Nanobody recognition of an ASCH domain-containing protein

Target, an ASCH domain-containing protein: MGFQTEFNSVCKFKNDQELYELFEYGRGKMVKEGFRVFPTGQKVIAYTPDNVAVAIVRIVGCIAEINFQGEEVTEVEMEFIRKLNEEESRIQTKLAFEMFFGEQKV

Starting nanobody: QVQLVESGGGLVQAGGSLRLSCGASGTIDSFNAIGWYRQASGKQRELVASIIFQGHTFYADSVKGRFTISRDNAKNTVYLQMNSLKPEDTAVYYCKAAEERGGEYYPYWGQGTQVTVSS

In silico complex, binder last:
């Protein structure tokens, strides 16, 4: 019997510190709850904690692990490709609300 | 080539204020991030405040509520307003910008300006 994993195709940052490091250093890291699979080597959209699309990033790798507290987490590393311009950000943000964030099931 | 020039440092009494300016040779909206770091004697350089895409701002916990970062795109300048200064804020303050070009990431640093807060 395998274990449950969640496939993810976007980088949504949960706090401004993780997002700042991506923009400041061109490479970032985020930690997600649960075991998740990200498309290593592929480009995805990065979103602020407020669900605003801000950049294209490439997934460098992800590691699913059980931390010291016994929690299932996934550490994701990405590299900055480029920032979105104003029109790209507006459109992508609107679409993300329709596809992911506005339909969010609890 | 991006050039960053800081100004506004100096000596000030605890509780006082200073405003630092960072003039940039390029359009500041084109940077992925622009802001301020500081380095006190014998310590590692640390973030003070930064502005990223769409005006999101970040502050170190030690300066929140006392420092304000802002920018004036027409003047190609970023400001750090420092209020309620403490001796612990004594450091060389550096302007830093980050830029992406052709898939490559480039940091740019100013020369630094000394801020000294006397007790």
């Amino acid at each position: 019997m395998g274990f449950q994993t969640e496939f993810n195709s976007v980088c949504k940052f949960k706090n401004d510190q993780e997002l700042y490091e991506l923009f400041e250093y061109g490479r970032g890291k985020m930690v997600k709850e649960g075991f998740r699979v990200f498309p290593t080597g592929q480009k995805v959209i990065a979103y602020t904690p407020d669900n605003v699309a801000v950049a294209i990033v490439r997934i460098v790798g992800c590691i699913a692990e059980i931390n010291f507290q016994g929690e299932e987490v996934t550490e994701v590393e990405m590299e900055f490709i480029r920032k979105l311009n104003e029109e790209e950000s507006r459109i992508q943000t609107k679409l993300a609300f329709e596809m992911f964030f506005g339909e969010q099931k609890v | 080539q991006v050039q960053l020039v800081e100004s506004g440092g100096g000596l000030v009494q605890a509780g006082g204020s200073l405003r630092l300016s960072c003039g940039a040779s390029g359009t500041i909206d084109s940077f992925n991030a622009i802001g301020w770091y500081r380095q006190a004697s014998g310590k590692q350089r640390e973030l003070v405040a930064s502005i990223i895409f769409q005006g999101h701002t970040f502050y170190a916990d030690s300066v929140k509520g006392r420092f304000t970062i802002s920018r004036d795109n027409a003047k190609n300048t970023v400001y750090l307003q420092m209020n309620s200064l403490k001796p612990e804020d004594t450091a060389v303050y550096y302007c830093k910008a980050a830029e992406e070009r052709g898939g490559e990431y480039y940091p740019y640093w100013g020369q630094g300006t000394q801020v000294t807060v006397s007790s």

The target site combines helical residues, notably D16, Q17, Y20, F23 and E24, with strand residues V54, F80 and K83 and neighboring loops. All three of the nanobody's CDR loops reach it, as does part of the framework. Numbering is sequential along each chain and follows no antibody scheme. Every structure and outcome here is computed, and none is measured. Each candidate is made from the incumbent, the best design so far, and compared with it.

1. The first candidate changes N to D at position 32 in CDR1, where the asparagine rests against target F23 and F80. Predicted binding falls below that of the starting design, which stays. The variant cannot be placed reliably, but a charge beside two aromatic rings would plausibly be costly to bury.

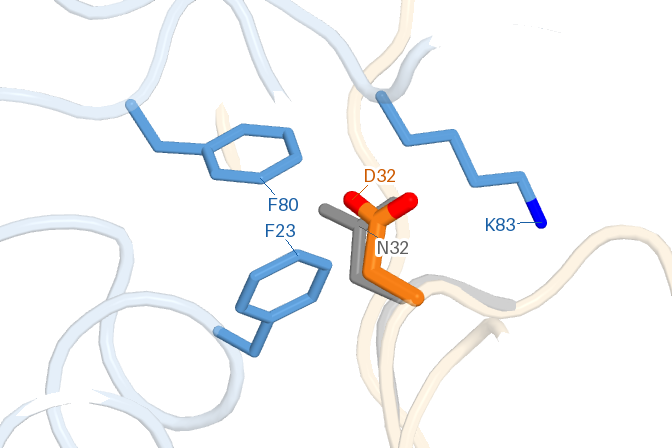
N to D at position 32, overlaid on the earlier pose near target F23, F80 and K83, with the old side chain gray, the new one orange and target residues blue. Only one of the repeated predictions is pictured each time, with dashes for its possible hydrogen bonds; only those that persist from model to model count as bonds in the text.

2. F to K at position 31 alters a CDR1 residue whose backbone hydrogen-bonds to target K83. The substitution is expected to weaken binding and is dropped. No dependable pose emerges, and since lysine retains the backbone groups, the original contact does not explain the loss.

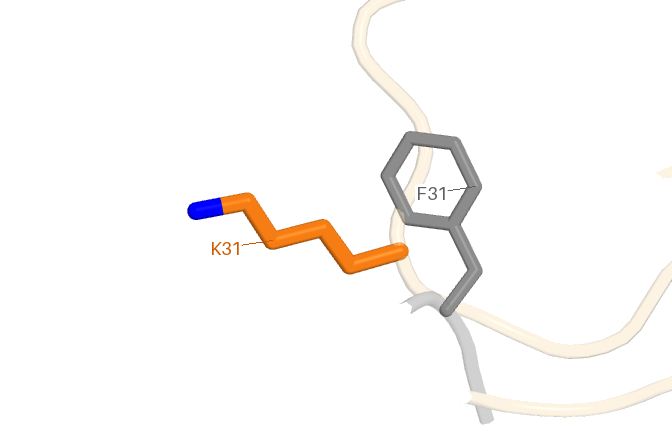
F to K at position 31, with no target residue close enough to be drawn.

3. F to K at position 58 replaces a CDR2 ring lying against target D16 and Y20. With lysine in place, predicted binding is about the same, and the incumbent stays. The pose is uncertain, so whether the new charge makes up for the missing ring cannot be judged.

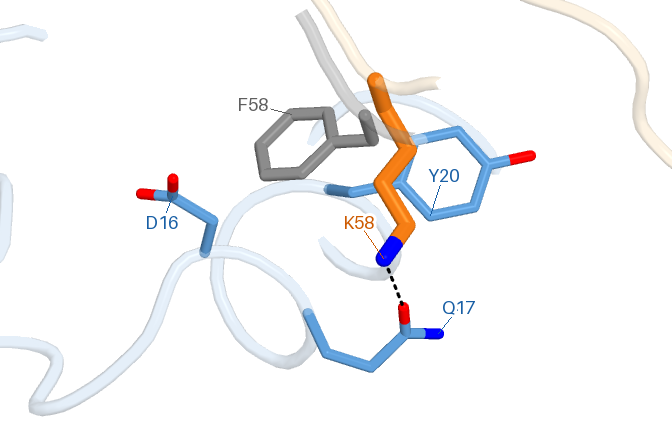
F to K at position 58, with target D16, Q17 and Y20.

4. E to T at position 100 shortens a CDR3 side chain that touches target F80, I81 and R82. The predicted result is a large gain, and the candidate becomes the incumbent. Threonine touches only F80. Fewer contacts cannot themselves explain the gain, but a small neutral group may be easier than a carboxylate to settle beside that ring.

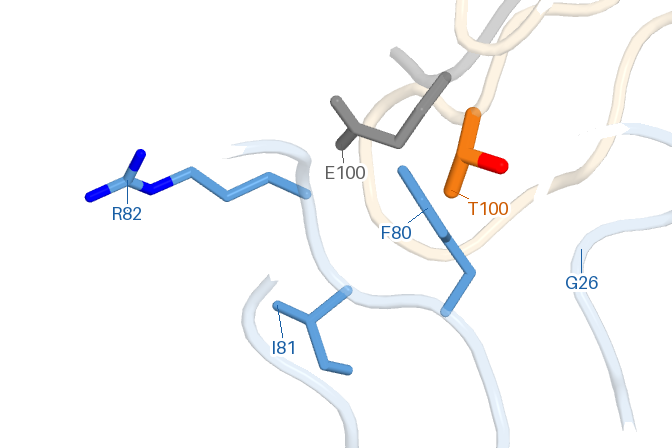
E to T at position 100, with target G26, F80, I81 and R82.

5. This candidate combines F to W at position 53, F to S at position 58 and K to L at position 96. In the incumbent, F53 meets target L19, F23, T48 and V54, F58 meets target Q17 and Y20, and K96 forms a salt bridge with target E24. The set is expected to weaken binding greatly and is discarded. No reliable pose is found. Leucine cannot keep the salt bridge, though any of the substitutions could be responsible.

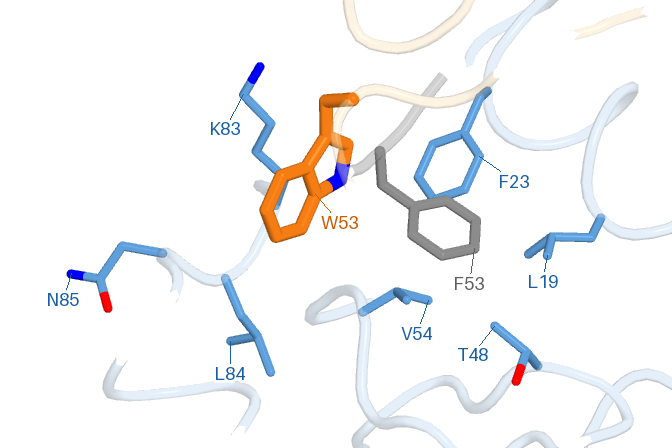
F to W at position 53, with target L19, F23, T48, V54 and K83.

6. F to Y at position 53 adds a hydroxyl to the CDR2 ring nestled among target L19, F23, T48 and V54. With tyrosine in place, predicted binding is stronger, and the substitution is kept. The same target residues surround the ring, so the contacts leave the gain unexplained.

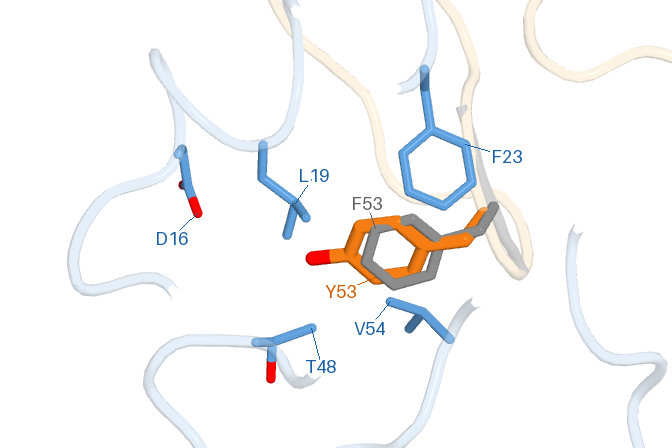
F to Y at position 53, with target L19, F23, T48 and V54.

7. Y to E at position 105 replaces a CDR3 residue that hydrogen-bonds to the backbone of target E24 and lies along target Y25 and G26. The prediction is a large loss, and the incumbent stands. Glutamate keeps only the Y25 contact. Its carboxylate cannot donate a hydrogen bond to a backbone carbonyl and may also be repelled by E24.

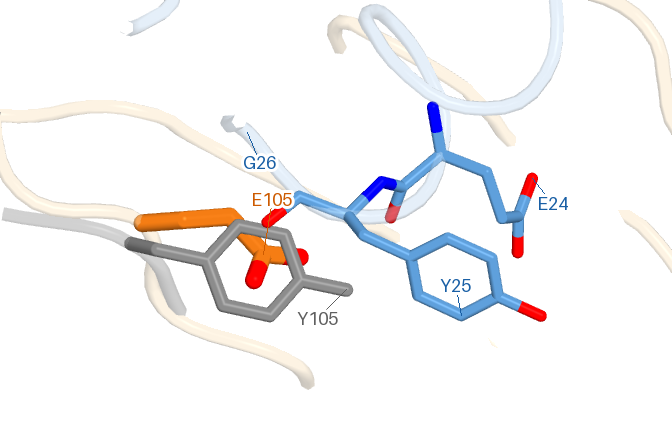
Y to E at position 105, with target E24, Y25 and G26.

8. The next candidate carries N to D at position 32, T to S at position 100 and Y to P at position 105. The original residues touch target F23 and F80, F80 alone, and E24 through G26, respectively. The combination is expected to bind far more weakly and is dropped. Its pose is unresolved. Aspartate at position 32 is already unfavorable in the starting design, and proline has no hydrogen-bond donor, but their shares cannot be separated.

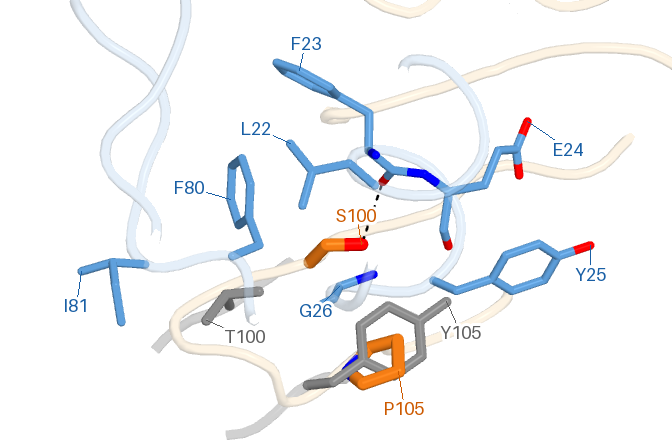
Y to P at position 105 and T to S at position 100, with target E24, Y25, G26 and F80.

9. Here the substitutions are F to Y at position 31, S to G at position 50 and F to Y at position 58. Beforehand, the F31 backbone bonds to target K83, S50 hydrogen-bonds to target E24, and F58 contacts target D16, Q17 and Y20. With all three in place, predicted binding is stronger, and all are carried forward. Binder Y58 keeps the ring's contacts and adds a hydrogen bond to Q17, while Y31 only grazes K83 and G50 only grazes Y20. The K83 bond passes to binder S30, binder A33 gains contact with Y20 and F23, and binder Y53 leaves target L19, F23 and T48. The new bond and the room left by glycine may both help, but neither is tested alone.

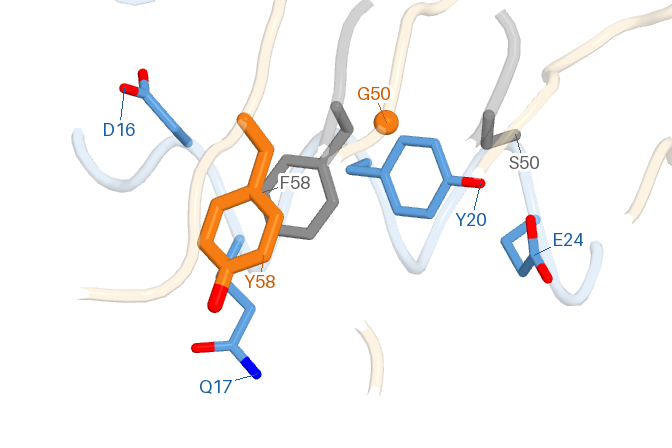
F to Y at position 58 and S to G at position 50, with target D16, Q17, Y20 and E24.

10. This candidate makes N to L at position 32, I to W at position 52 and Y to N at position 58. In the incumbent, N32 touches target F23 and F80, I52 sits among target Y20, F23 and V54, and Y58 covers target D16, Q17 and Y20, bonding to Q17. The predicted result is a large loss, and nothing is kept. Without a trustworthy pose, crowding by tryptophan and removal of the tyrosine ring remain only possible causes.

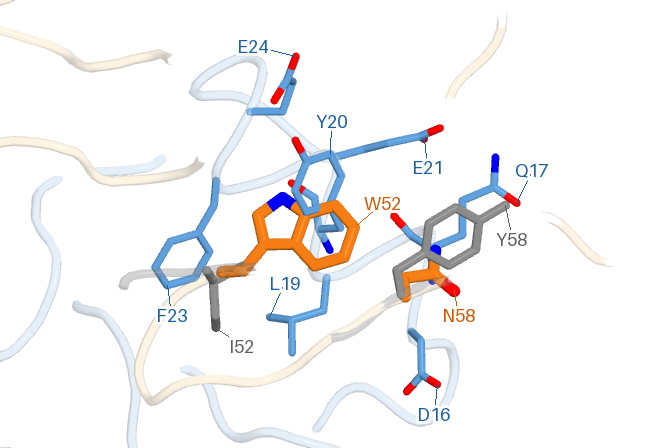
I to W at position 52 and Y to N at position 58, overlaid on the earlier pose near target D16, Q17, Y20 and F23.

11. Y to N at position 105 replaces a ring that by now touches only target Y25. The substitution is expected to improve binding and joins the incumbent. Asparagine hydrogen-bonds to the backbone of target E24 and Y25 and fits against Y25 and G26. A short neutral amide can donate hydrogen bonds, which probably suits this exposed backbone better than either the bulky tyrosine or the charged glutamate.

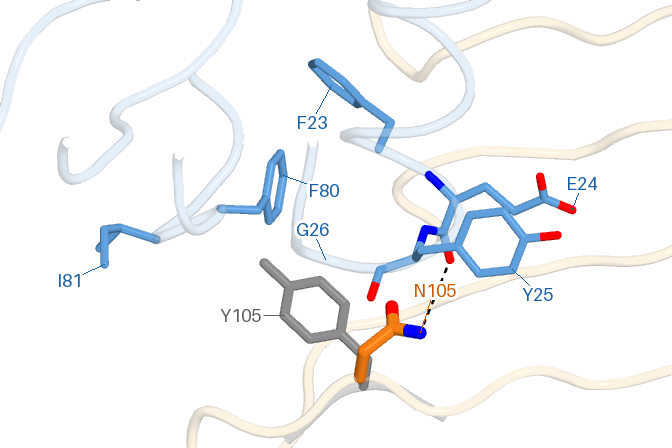
Y to N at position 105, with target E24, Y25 and G26.

12. Y to H at position 53 shrinks a ring that now rests on target K83 and N85. With histidine in place, predicted binding is about level, and tyrosine stays. Histidine retains K83 and loses N85, suggesting that the latter contact contributes little.

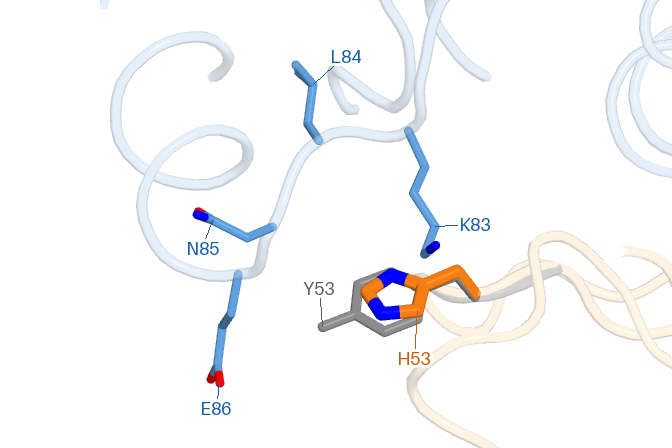
Y to H at position 53, with target K83, L84, N85 and E86.

13. The substitutions are I to E at position 34, G to L at position 50 and Y to F at position 58. I34 and G50 only skim target Y20, while Y58 contacts target D16, Q17 and Y20 and bonds to Q17. Predicted binding suffers a large loss, and the incumbent holds. Binder E34 makes no lasting target contact, L50 presses on Y20 and E24, and F58 retains only Y20. Binder A33 loses Y20, so leucine may be propping the surfaces apart, although the new charge or missing hydroxyl could matter as much.

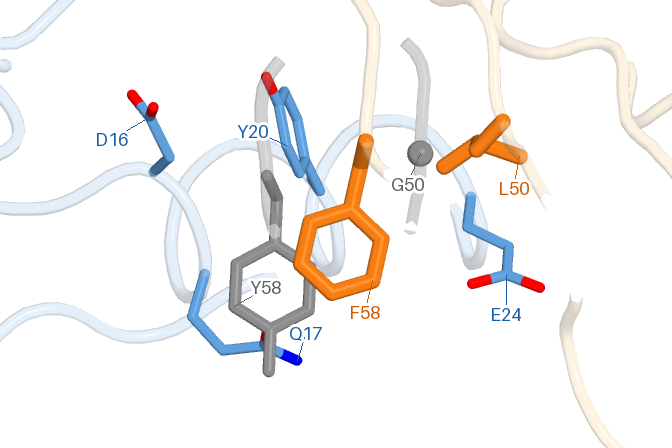
Y to F at position 58 and G to L at position 50, with target D16, Q17, Y20 and E24.

14. A to H at position 98 enlarges a CDR3 residue that touches target E24. This is expected to weaken binding, so alanine stays. Histidine keeps the contact and adds a hydrogen bond to the E24 backbone, but binder Y37 no longer rests against E24 and binder N32 loses its bond to target K83. The ring seems to win its bond by disturbing other contacts.

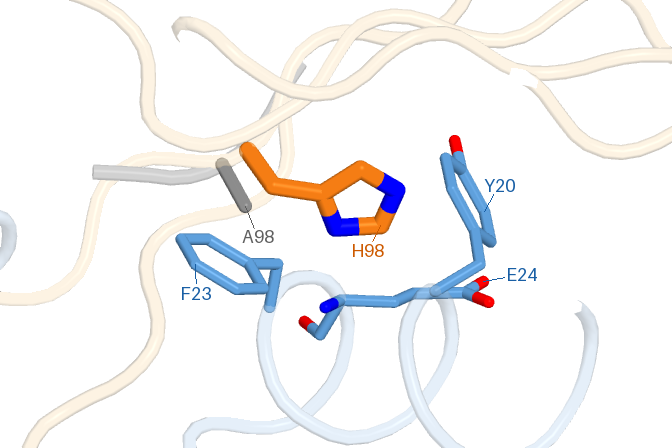
A to H at position 98, with target Y20, F23 and E24.

15. This candidate joins G to S at position 50, Q to R at position 54 and H to R at position 56. G50 lightly brushes target Y20, Q54 hydrogen-bonds to the backbone of target V54 and L84, and H56 bonds to target D16 while touching target L19, T48 and P49. With these in place, predicted binding is far weaker, and the set is dropped. Binder S50 meets Y20, R54 bonds to target S89, and R56 forms salt bridges with target D16 and D50. The new charge pairs apparently do not repay the lost backbone bonds and close fit.

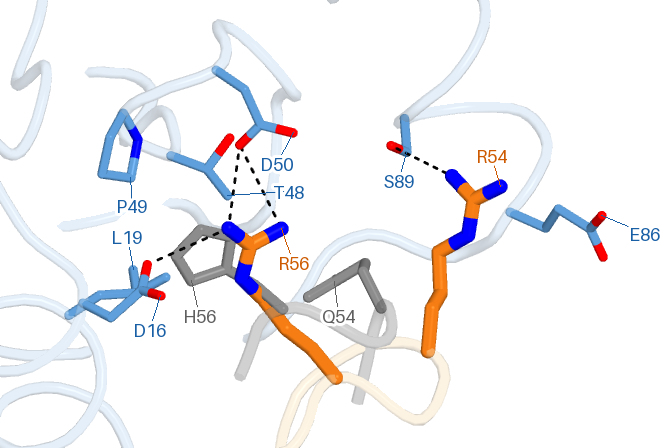
H to R at position 56 and Q to R at position 54, with target D16, T48, D50 and S89.

16. The substitutions are I to Y at position 51, I to R at position 52 and Y to F at position 58. I51 scarcely reaches target Y20, I52 lies among target Y20, F23 and V54, and Y58 spans target D16, Q17 and Y20. The prediction is a large loss, leaving the incumbent in place. The pose shifts: binder Y51 has no stable target contact, R52 gives up V54 and forms a salt bridge with target E24, and F58 engages only Y20. Arginine may fit the hydrophobic patch poorly, but its effect is not isolated.

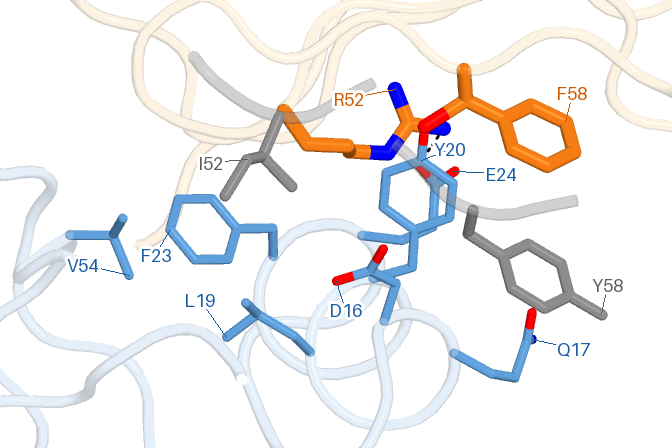
I to R at position 52 and Y to F at position 58, with target Q17, Y20, F23, E24 and V54.

17. Q to R at position 54, this time alone, replaces the CDR2 amide bonded to the backbone of target V54 and L84. It is expected to weaken binding greatly and is discarded. Arginine touches target V54 and E86 but makes neither bond, and binder N32 loses its bond to target K83. Glutamine's length and paired donor and acceptor probably match this backbone better. This substitution could account for much of the loss in candidate 15.

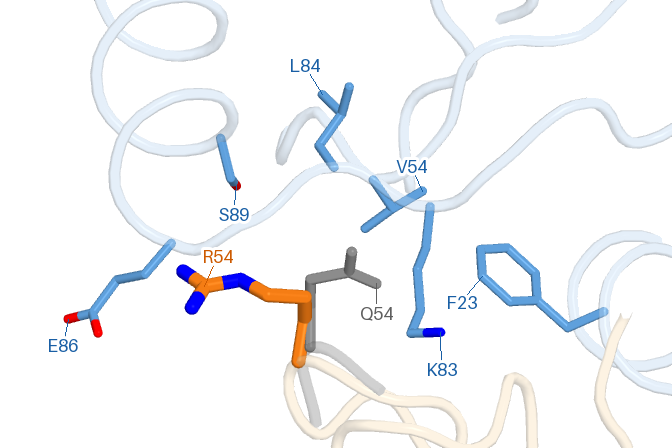
Q to R at position 54, with target V54, K83, L84 and E86.

18. G to L at position 35 adds a side chain where the CDR1 backbone hydrogen-bonds to target Y20. With leucine in place, predicted binding is far weaker, and glycine stays. Leucine reaches target E24, but the Y20 bond disappears, along with binder A33's contact with that ring. The added bulk likely blocks Y20's close approach.

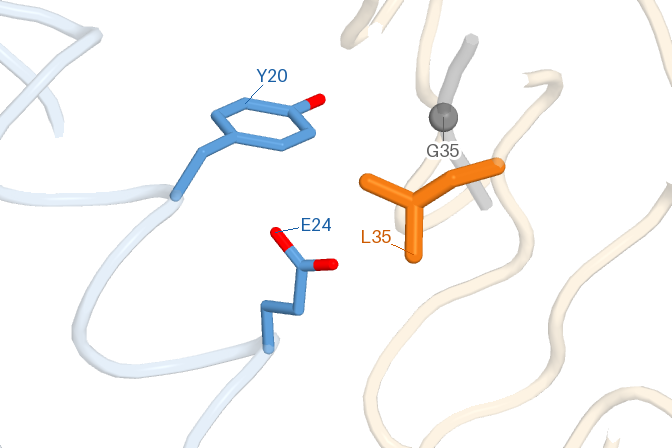
G to L at position 35, with target Y20 and E24.

The best design overall is candidate 11, which has a confidently modelled interface and is predicted to bind far better than the start. It carries Y31, G50, Y53, Y58, T100 and N105.

Final nanobody: QVQLVESGGGLVQAGGSLRLSCGASGTIDSYNAIGWYRQASGKQRELVAGIIYQGHTYYADSVKGRFTISRDNAKNTVYLQMNSLKPEDTAVYYCKAAETRGGENYPYWGQGTQVTVSS

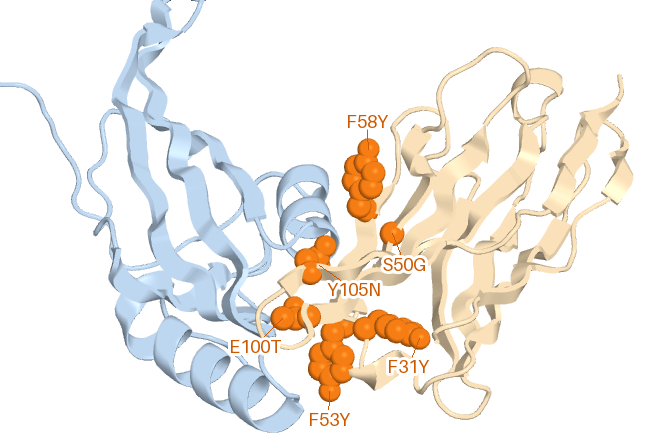
The final complex, with the target pale blue, the binder pale orange and side chains that differ from the start as orange spheres.

The predictions favor a close fit around target Y20, F23 and E24. Binder A33, G35 and A98 leave room for it, as G50 may, while L47 and I52 supply hydrophobic surface and Y37 and K96 give E24 a hydrogen bond and a salt bridge. Neutral amides suit the edges: binder N32 beside target F23, F80 and K83, and binder Q54 and N105 against exposed target backbone. Binder H56 and Y58 pair ring contacts with hydrogen bonds to target D16 and Q17. Position 53 accepts tyrosine or histidine, and position 100 favors threonine over glutamate.

The predictions argue against acidic side chains at binder positions 32, 100 and 105, lysine at 31, arginine at 54, and added bulk at 35 or 98. On this surface, a new hydrogen bond or salt bridge is not expected to help when it displaces contacts that already fit.